A glutamate stands on one helix of the target, a ribbon-helix-helix domain-containing protein, with a valine beside it and leucines a turn away on either side. It places a negative charge amid nonpolar side chains, and this mixed surface is the setting for a ranked series of nanobody variants. Every structure and outcome described here is computed, and none rests on a binding measurement.

The target sequence is: MCEVFVRQDPRRYEPVTRKLRLNGQSTSIRLEQAFWDILDEIAISEGQTTPGFLSTLQSEVLELEGEPVNFTSLLRCACLVQLELRGRGGQDFRDAARQVAQAA

The starting nanobody is: EVQLVESGGGLVQPGGSLRLSCAASGFFSVFSLPSWVRQAPGKGLEWIGRILGGDDIKYNPSLQSLVTISRDNSKNTLYLQMNSLRAEDTATYYCARGHLILGGSEYWGQGTTVTVSS

A model of the two together, with the target as the first chain:
Amino acid sequence: MCEVFVRQDPRRYEPVTRKLRLNGQSTSIRLEQAFWDILDEIAISEGQTTPGFLSTLQSEVLELEGEPVNFTSLLRCACLVQLELRGRGGQDFRDAARQVAQAA
Amino acid sequence: EVQLVESGGGLVQPGGSLRLSCAASGFFSVFSLPSWVRQAPGKGLEWIGRILGGDDIKYNPSLQSLVTISRDNSKNTLYLQMNSLRAEDTATYYCARGHLILGGSEYWGQGTTVTVSS
């Protein structure tokens, strides 16, 4: 259980650029492979293509922030939130996310 | 501008059921925090429930036996099913939208009024 020696495949942190059409616009996004893997999994679980899912998230950014943010940084954070939501080993993240969602 | 439009309110007899809808302009991602809130006349806001990422729904424990929240992402619509309604459930019902990743204030609809009366 307490394995402190985890070897990571170097390809997981290799930057990968994808050319995507987001909300009708050609966009290039560069993320480490591990993040693309998670984004693809999110899209599949939502019944969407990866560009479709990213288009939805981009639209939410514009609705809530009123202007673009650093989208690549946002996507990395979205991956972290997704890991917290689906993993039982992430109970602390799940509790923290619920606390933020209940703040008002 | 984000718009949330509640519908389905009206007059219902005690013991009856009602389903409210909330249509949003734009799609709900898995990171959206759609929720239902109500306000009885002369009272403060009362939280009903919230969808947390995927299928995880958290309810106000005092209302949990009376309500069911669901969503249809293909139609960008949030639902509130209410059963066994009583006079104390008379209120304006609002939907709201927050976001797990993006901070700031929630967006609110104009509300739909439910009146439970004989």

Numbering runs sequentially along each chain, without an antibody scheme, which makes that glutamate target E60. Each step mutates the incumbent, the best design so far, and is compared with it.

The first step combines G54R and K58A in CDR2. The starting design cannot be placed reliably on the target, so neither original residue has contacts to describe. The pair is expected to enhance affinity and is carried forward. R54 hydrogen bonds to the backbone of target S45, while A58 makes no lasting contact. The long arginine may supply an anchor that glycine cannot, although the effects of the two mutations are not separated.

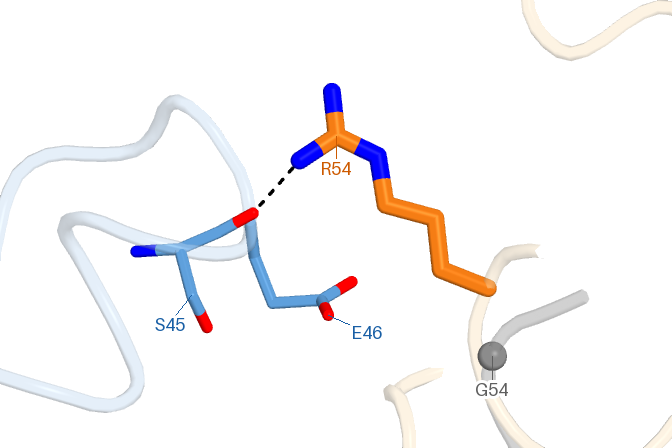
G54R is shown near target S45 and E46, with the old side chain in gray, the new one in orange and target residues in blue. In every panel, a dashed line is a polar contact in that particular model; some don't hold up in repeat predictions, and the text doesn't count them.

S32Y and L102N follow together. In CDR1, S32 hydrogen bonds to target E60, and in CDR3, L102 rests against target V61, L64, E65 and L74. The variant is predicted to bind far worse and is set aside. It has no dependable pose; crowding by the tyrosine, a polar amide on a largely nonpolar patch, or both could be responsible.

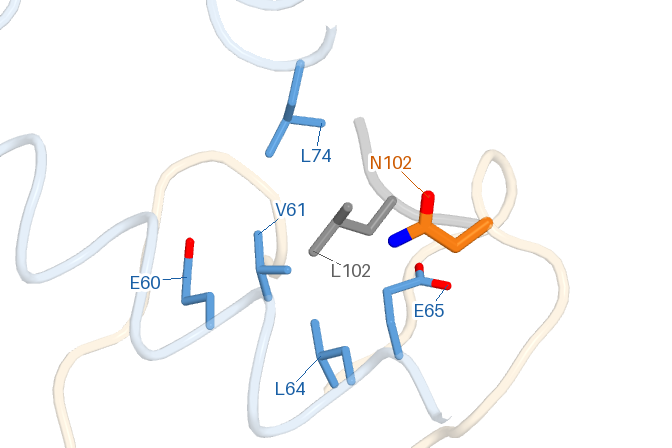
L102N is laid onto the earlier design's pose, with target E60, V61, L64, E65 and L74.

H99N replaces a CDR3 histidine that hydrogen bonds to target E60 and lies against both E60 and L64. Predicted affinity is essentially unchanged, so the incumbent stays. Asparagine preserves the hydrogen bond, binder F31 and I101 gain contact with target L57, and binder L102 loses target L74. The histidine ring therefore seems dispensable.

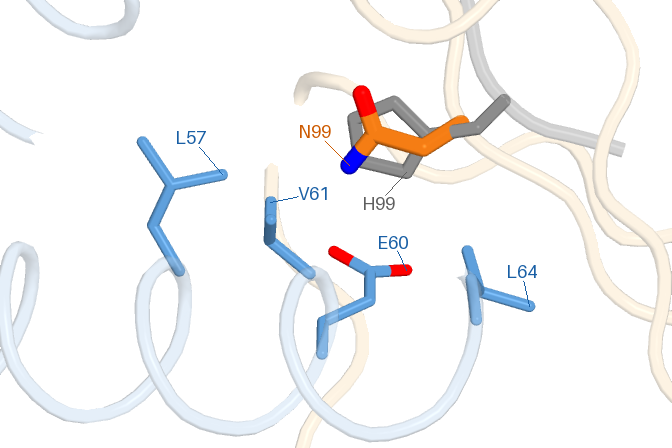
H99N appears with target L57, E60, V61 and L64.

P34L alters a CDR1 proline that has no persistent contact with the target. A large gain in affinity is expected, and the variant becomes the incumbent. Leucine makes no steady contact either, but binder F27 now lies against target S59 and E60 and forms a backbone hydrogen bond to E63. Binder R50 and L52 lose their contacts with target A101 and R94, respectively. The benefit is probably indirect: removing proline's backbone constraint, or adding leucine's bulk, may let CDR1 settle along the target helix.

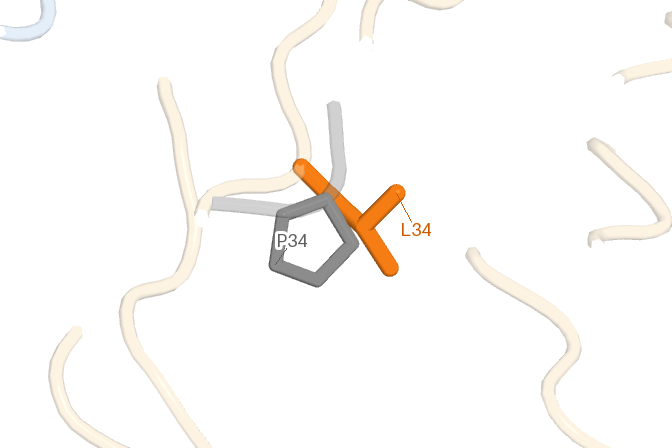
P34L is shown with no target residue near enough to draw.

In CDR3, L100V shortens a leucine that touches target V81, L85 and F93. This variant is predicted to bind better, and the mutation is retained. Valine keeps target V81 and F93 but gives up L85, while binder F31 gains target L57. A more compact nonpolar side chain here may allow neighbouring parts of the binder to fit more closely.

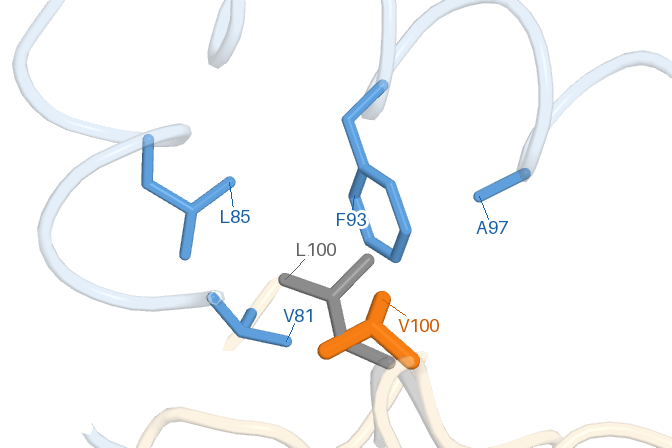
L100V is drawn with target V81, L85, F93 and A97.

The adjacent isoleucine, which sits on target L74, A78 and V81, is enlarged by I101F. The mutation is expected to reduce affinity and is dropped. Phenylalanine meets the same residues, and new hydrogen bonds link binder E1 and Y107 to target E63 and binder G103 to target E65. However, binder F31 leaves target F53 and L57, and binder R97 loses its salt bridge to target E63. The ring appears to fit only at its neighbours' expense.

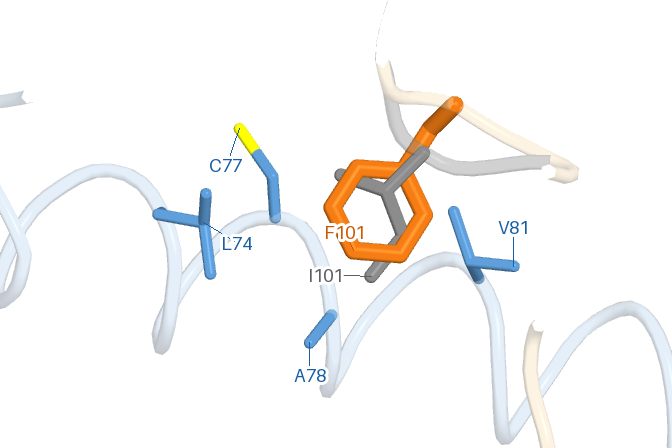
I101F is seen against target L74, C77, A78 and V81.

S29T adds a methyl group to a CDR1 serine that hydrogen bonds to target E60 through both backbone and side chain. No appreciable change in affinity is predicted, and serine remains. Threonine keeps those bonds and also packs against target F53, T56, L57 and E60. The shared hydroxyl and backbone plausibly do the useful work, with the extra packing adding little.

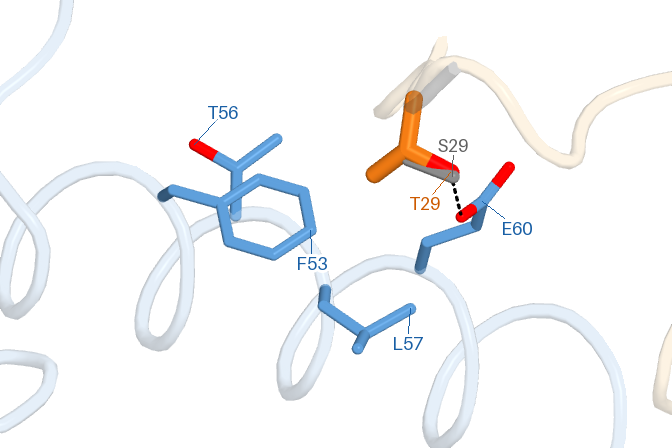
S29T is shown beside target F53, T56, L57 and E60.

The next step pairs L102Y with Y107K in CDR3. L102 contacts target V61, L64 and E65, while Y107 leans on target L64 and hydrogen bonds to its backbone. Together the mutations are expected to reduce affinity sharply, and neither is kept. Y102 touches and hydrogen bonds to target E65 but abandons V61 and L64, and K107 only grazes target E63 and L64. Although binder F27 gains packing on target E63, the lost nonpolar contact around L64 probably dominates; each mutation's share is unknown.

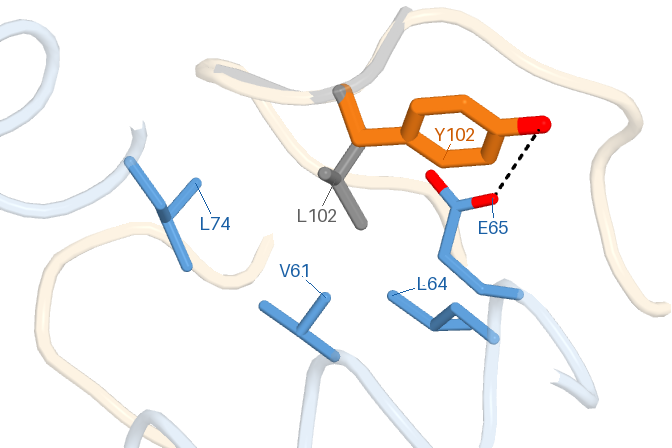
L102Y appears with target V61, L64, E65 and L74.

I101V trims the binder isoleucine resting on target L74, A78 and V81. The variant is predicted to bind about as well as the incumbent, which stands. Valine holds these contacts and adds target C77. Taken with the phenylalanine result, this suggests that the patch suits a modest aliphatic side chain better than an aromatic ring.

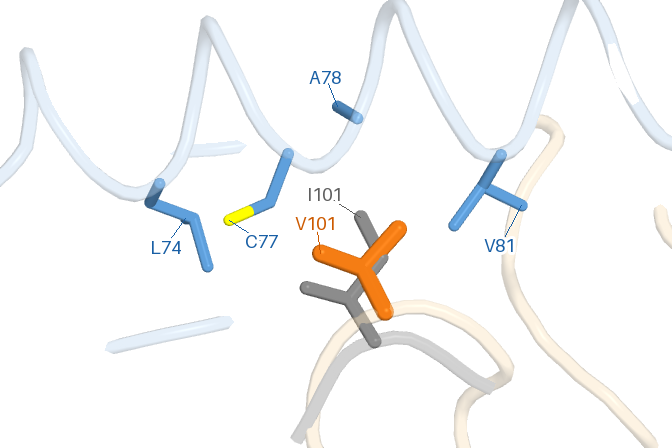
I101V is drawn with target L74, C77, A78 and V81.

S32V removes the CDR1 hydroxyl that bonds to target E60 from position 32. Much worse binding is predicted, so serine is retained. Valine scarcely reaches E60. Binder F27 also loses its hold on target E60 and E63, and binder R97 leaves target L64, though binder W47 gains target A96. A branched, nonpolar group may sit poorly beside the carboxylate and unsettle the loop, a cost beyond the missing hydrogen bond.

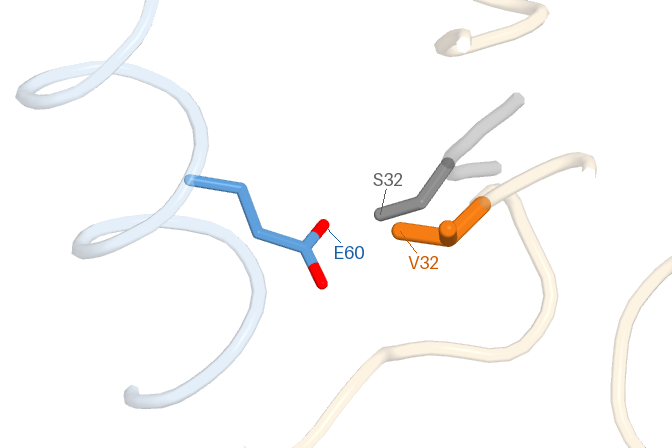
S32V is shown next to target E60.

F28H changes a CDR1 phenylalanine that only brushes target T56 and E60. The mutation is expected to reduce affinity greatly and is discarded. No reliable pose emerges, and such faint contacts do not explain the loss. The phenylalanine may instead support the shape of CDR1.

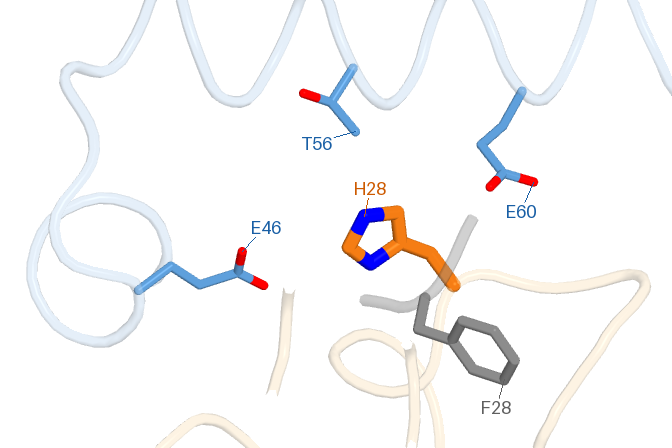
F28H appears with target E46, T56 and E60.

D56P and L102G are then made together. In CDR2, D56 lies against target R94 and forms a salt bridge with it, while L102 covers target V61, L64 and E65. The variant is predicted to bind far worse, leaving the incumbent in place. The pose shifts, with P56 hardly touching target R94 and G102 hardly touching target E65. Binder L52 gains target F93, and binder F31 loses target L57. Either mutation could be costly, since one removes a charge pair and the other a nonpolar side chain.

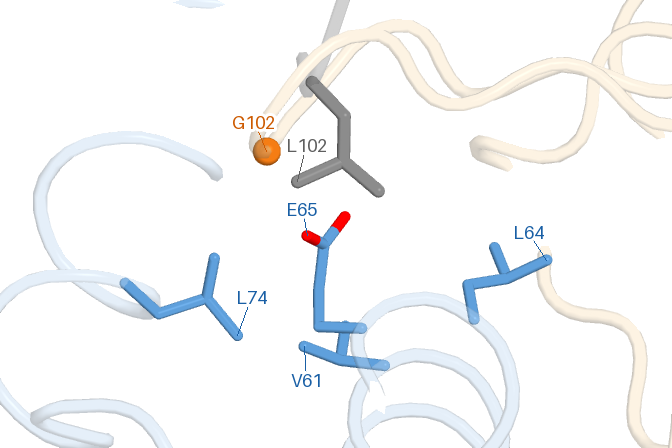
L102G is seen with target V61, L64, E65 and L74.

Another step joins S32Y to R54L. In the incumbent, S32 bonds to target E60 and R54 forms a salt bridge with target E46. A steep fall in affinity is expected, and the pair is rejected. The variant cannot be placed with confidence. Leucine cannot pair with a carboxylate, but the similar fate of both S32Y variants also suggests, without proving, that tyrosine is too bulky there.

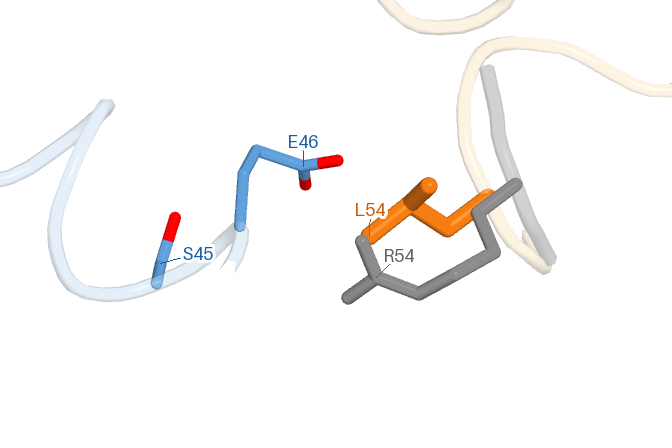
R54L is laid onto the earlier design's pose, beside target S45 and E46.

L52I moves the branch point of a CDR2 side chain that touches target L85. Better binding is predicted, and this variant takes over as incumbent. Isoleucine has no steady target contact, yet binder F31 gains target Q82 and framework W108 gains target V100. The hydrogen bond from binder S32 to target E60 disappears, so that bond is apparently not essential. An adjustment in how the nanobody sits may account for the gain.

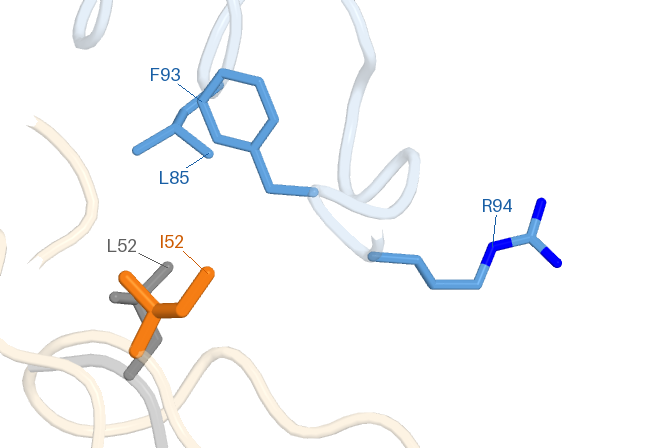
L52I is drawn with target L85, F93 and R94.

G104S gives a side chain to a CDR3 glycine in glancing contact with target Q99. Expected affinity stays level, and glycine is kept. Serine finds no stable partner. Binder L33 gains target A97, binder W47 moves from target A97 to R98, and binder R50 approaches the like charge of target R94. These changes may roughly cancel.

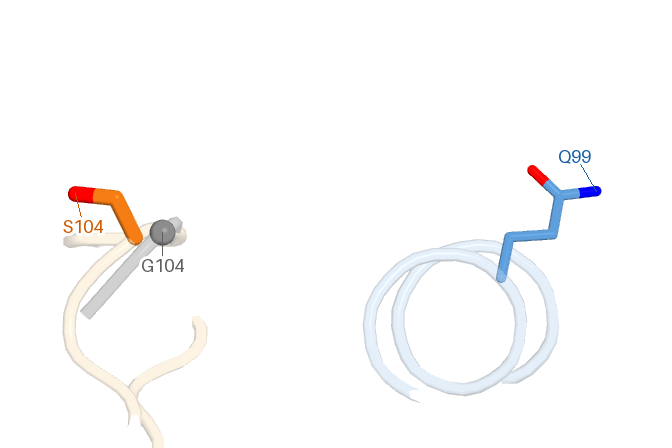
G104S is shown near target Q99.

A58S adds a hydroxyl at a CDR2 position with no regular target contact. The mutation is predicted to be neutral for binding and is not adopted. Serine likewise stays free of the target, which probably explains why either small residue serves.

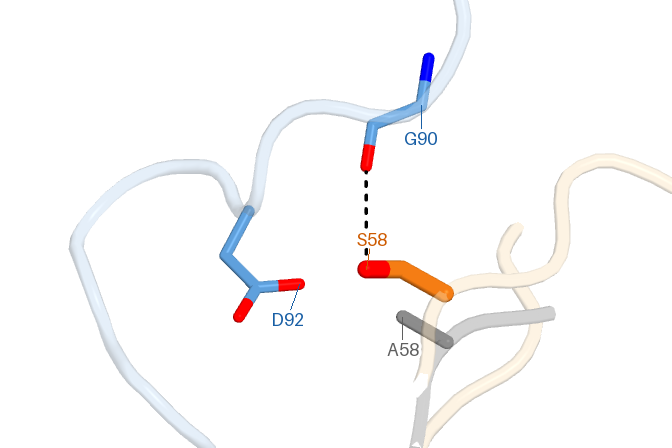
A58S appears with target G90 and D92.

I52W and E106F introduce aromatic rings into CDR2 and CDR3. I52 has no steady partner on the target, whereas E106 rests on target A103. The combination is expected to reduce affinity substantially and is not carried forward. W52 reaches target L85 and F93, F106 reaches target Q99 and V100, and binder S32 and R97 gain polar links to target E60. Against this, the salt bridges from binder R54 to target E46 and binder R97 to target E63 vanish, as does binder F31's contact with target Q82. One or both rings may displace interactions worth more than those they create.

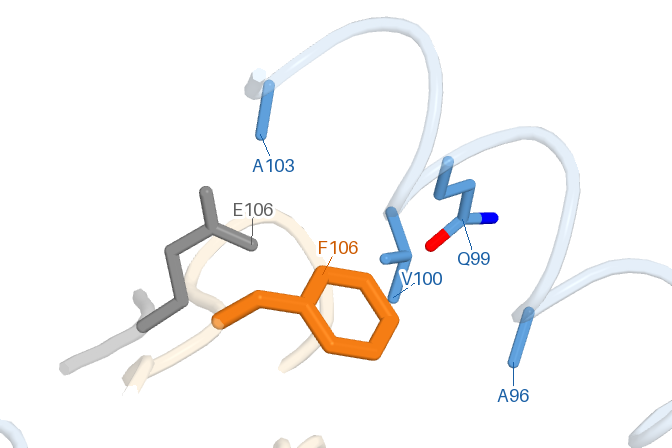
E106F is seen with target A96, Q99, V100 and A103.

H99S shrinks the binder histidine that bonds to target E60 and contacts E60 and L64. Predicted binding is about the same, and the incumbent holds. Serine only skims target L64, and binder F31 loses target V81. Binder R50 meets target D92, whose like charge binder D56 also approaches. A new salt bridge from binder R97 to target E60 may compensate for the lost hydrogen bond.

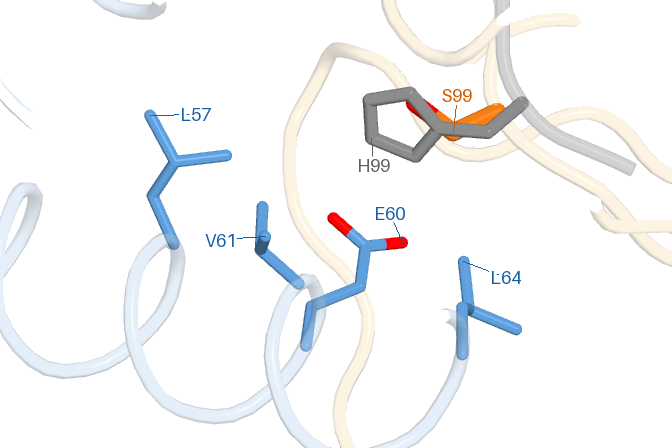
H99S is drawn with target L57, E60, V61 and L64.

The best design overall carries P34L, L52I, G54R, K58A and L100V. It is predicted to bind far better than the start, with a confidently modelled interface.

Its sequence is: EVQLVESGGGLVQPGGSLRLSCAASGFFSVFSLLSWVRQAPGKGLEWIGRIIGRDDIAYNPSLQSLVTISRDNSKNTLYLQMNSLRAEDTATYYCARGHVILGGSEYWGQGTTVTVSS

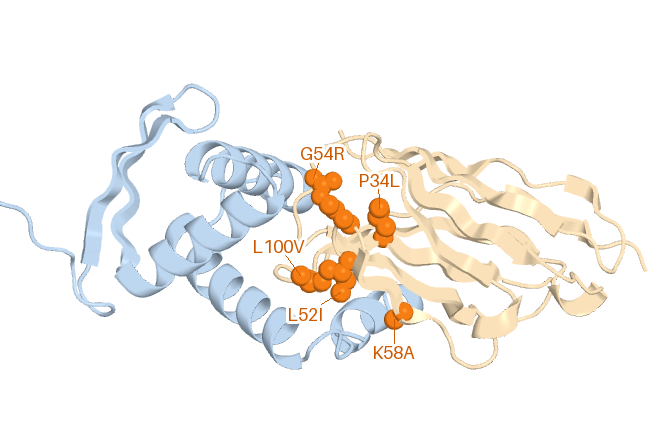
The whole final complex shows the target in pale blue and the binder in pale orange, with side chains that differ from the start as orange spheres.

The predictions favor a binder that covers the target's nonpolar helical surface with closely fitting side chains. Binder F31 spans target F53, L57, A78, V81 and Q82. In CDR3, valine is preferred to leucine at 100, and isoleucine or valine to phenylalanine at 101. Binder L102 and Y107 cover target L64; every variant replacing L102 is predicted to bind far worse, though each carries a second mutation. Framework V37, W47 and W108 extend the interface to target A97 and V100.

Around this core, the favored design meets the target's glutamates with hydrogen bond donors and positive charges: binder S29 and H99 at target E60, binder R97 and the F27 backbone at target E63, and binder R54 at target E46. The predictions also favor binder F28, S32, L34 and I52, despite their limited direct contact in the final model. Binder positions 29, 58, 99 and 104 tolerate the small polar replacements tried. The changes to avoid are histidine at 28, valine or probably tyrosine at 32, proline at 34, and added aromatic bulk that gains local contact while costing the salt bridges or the packing of F31.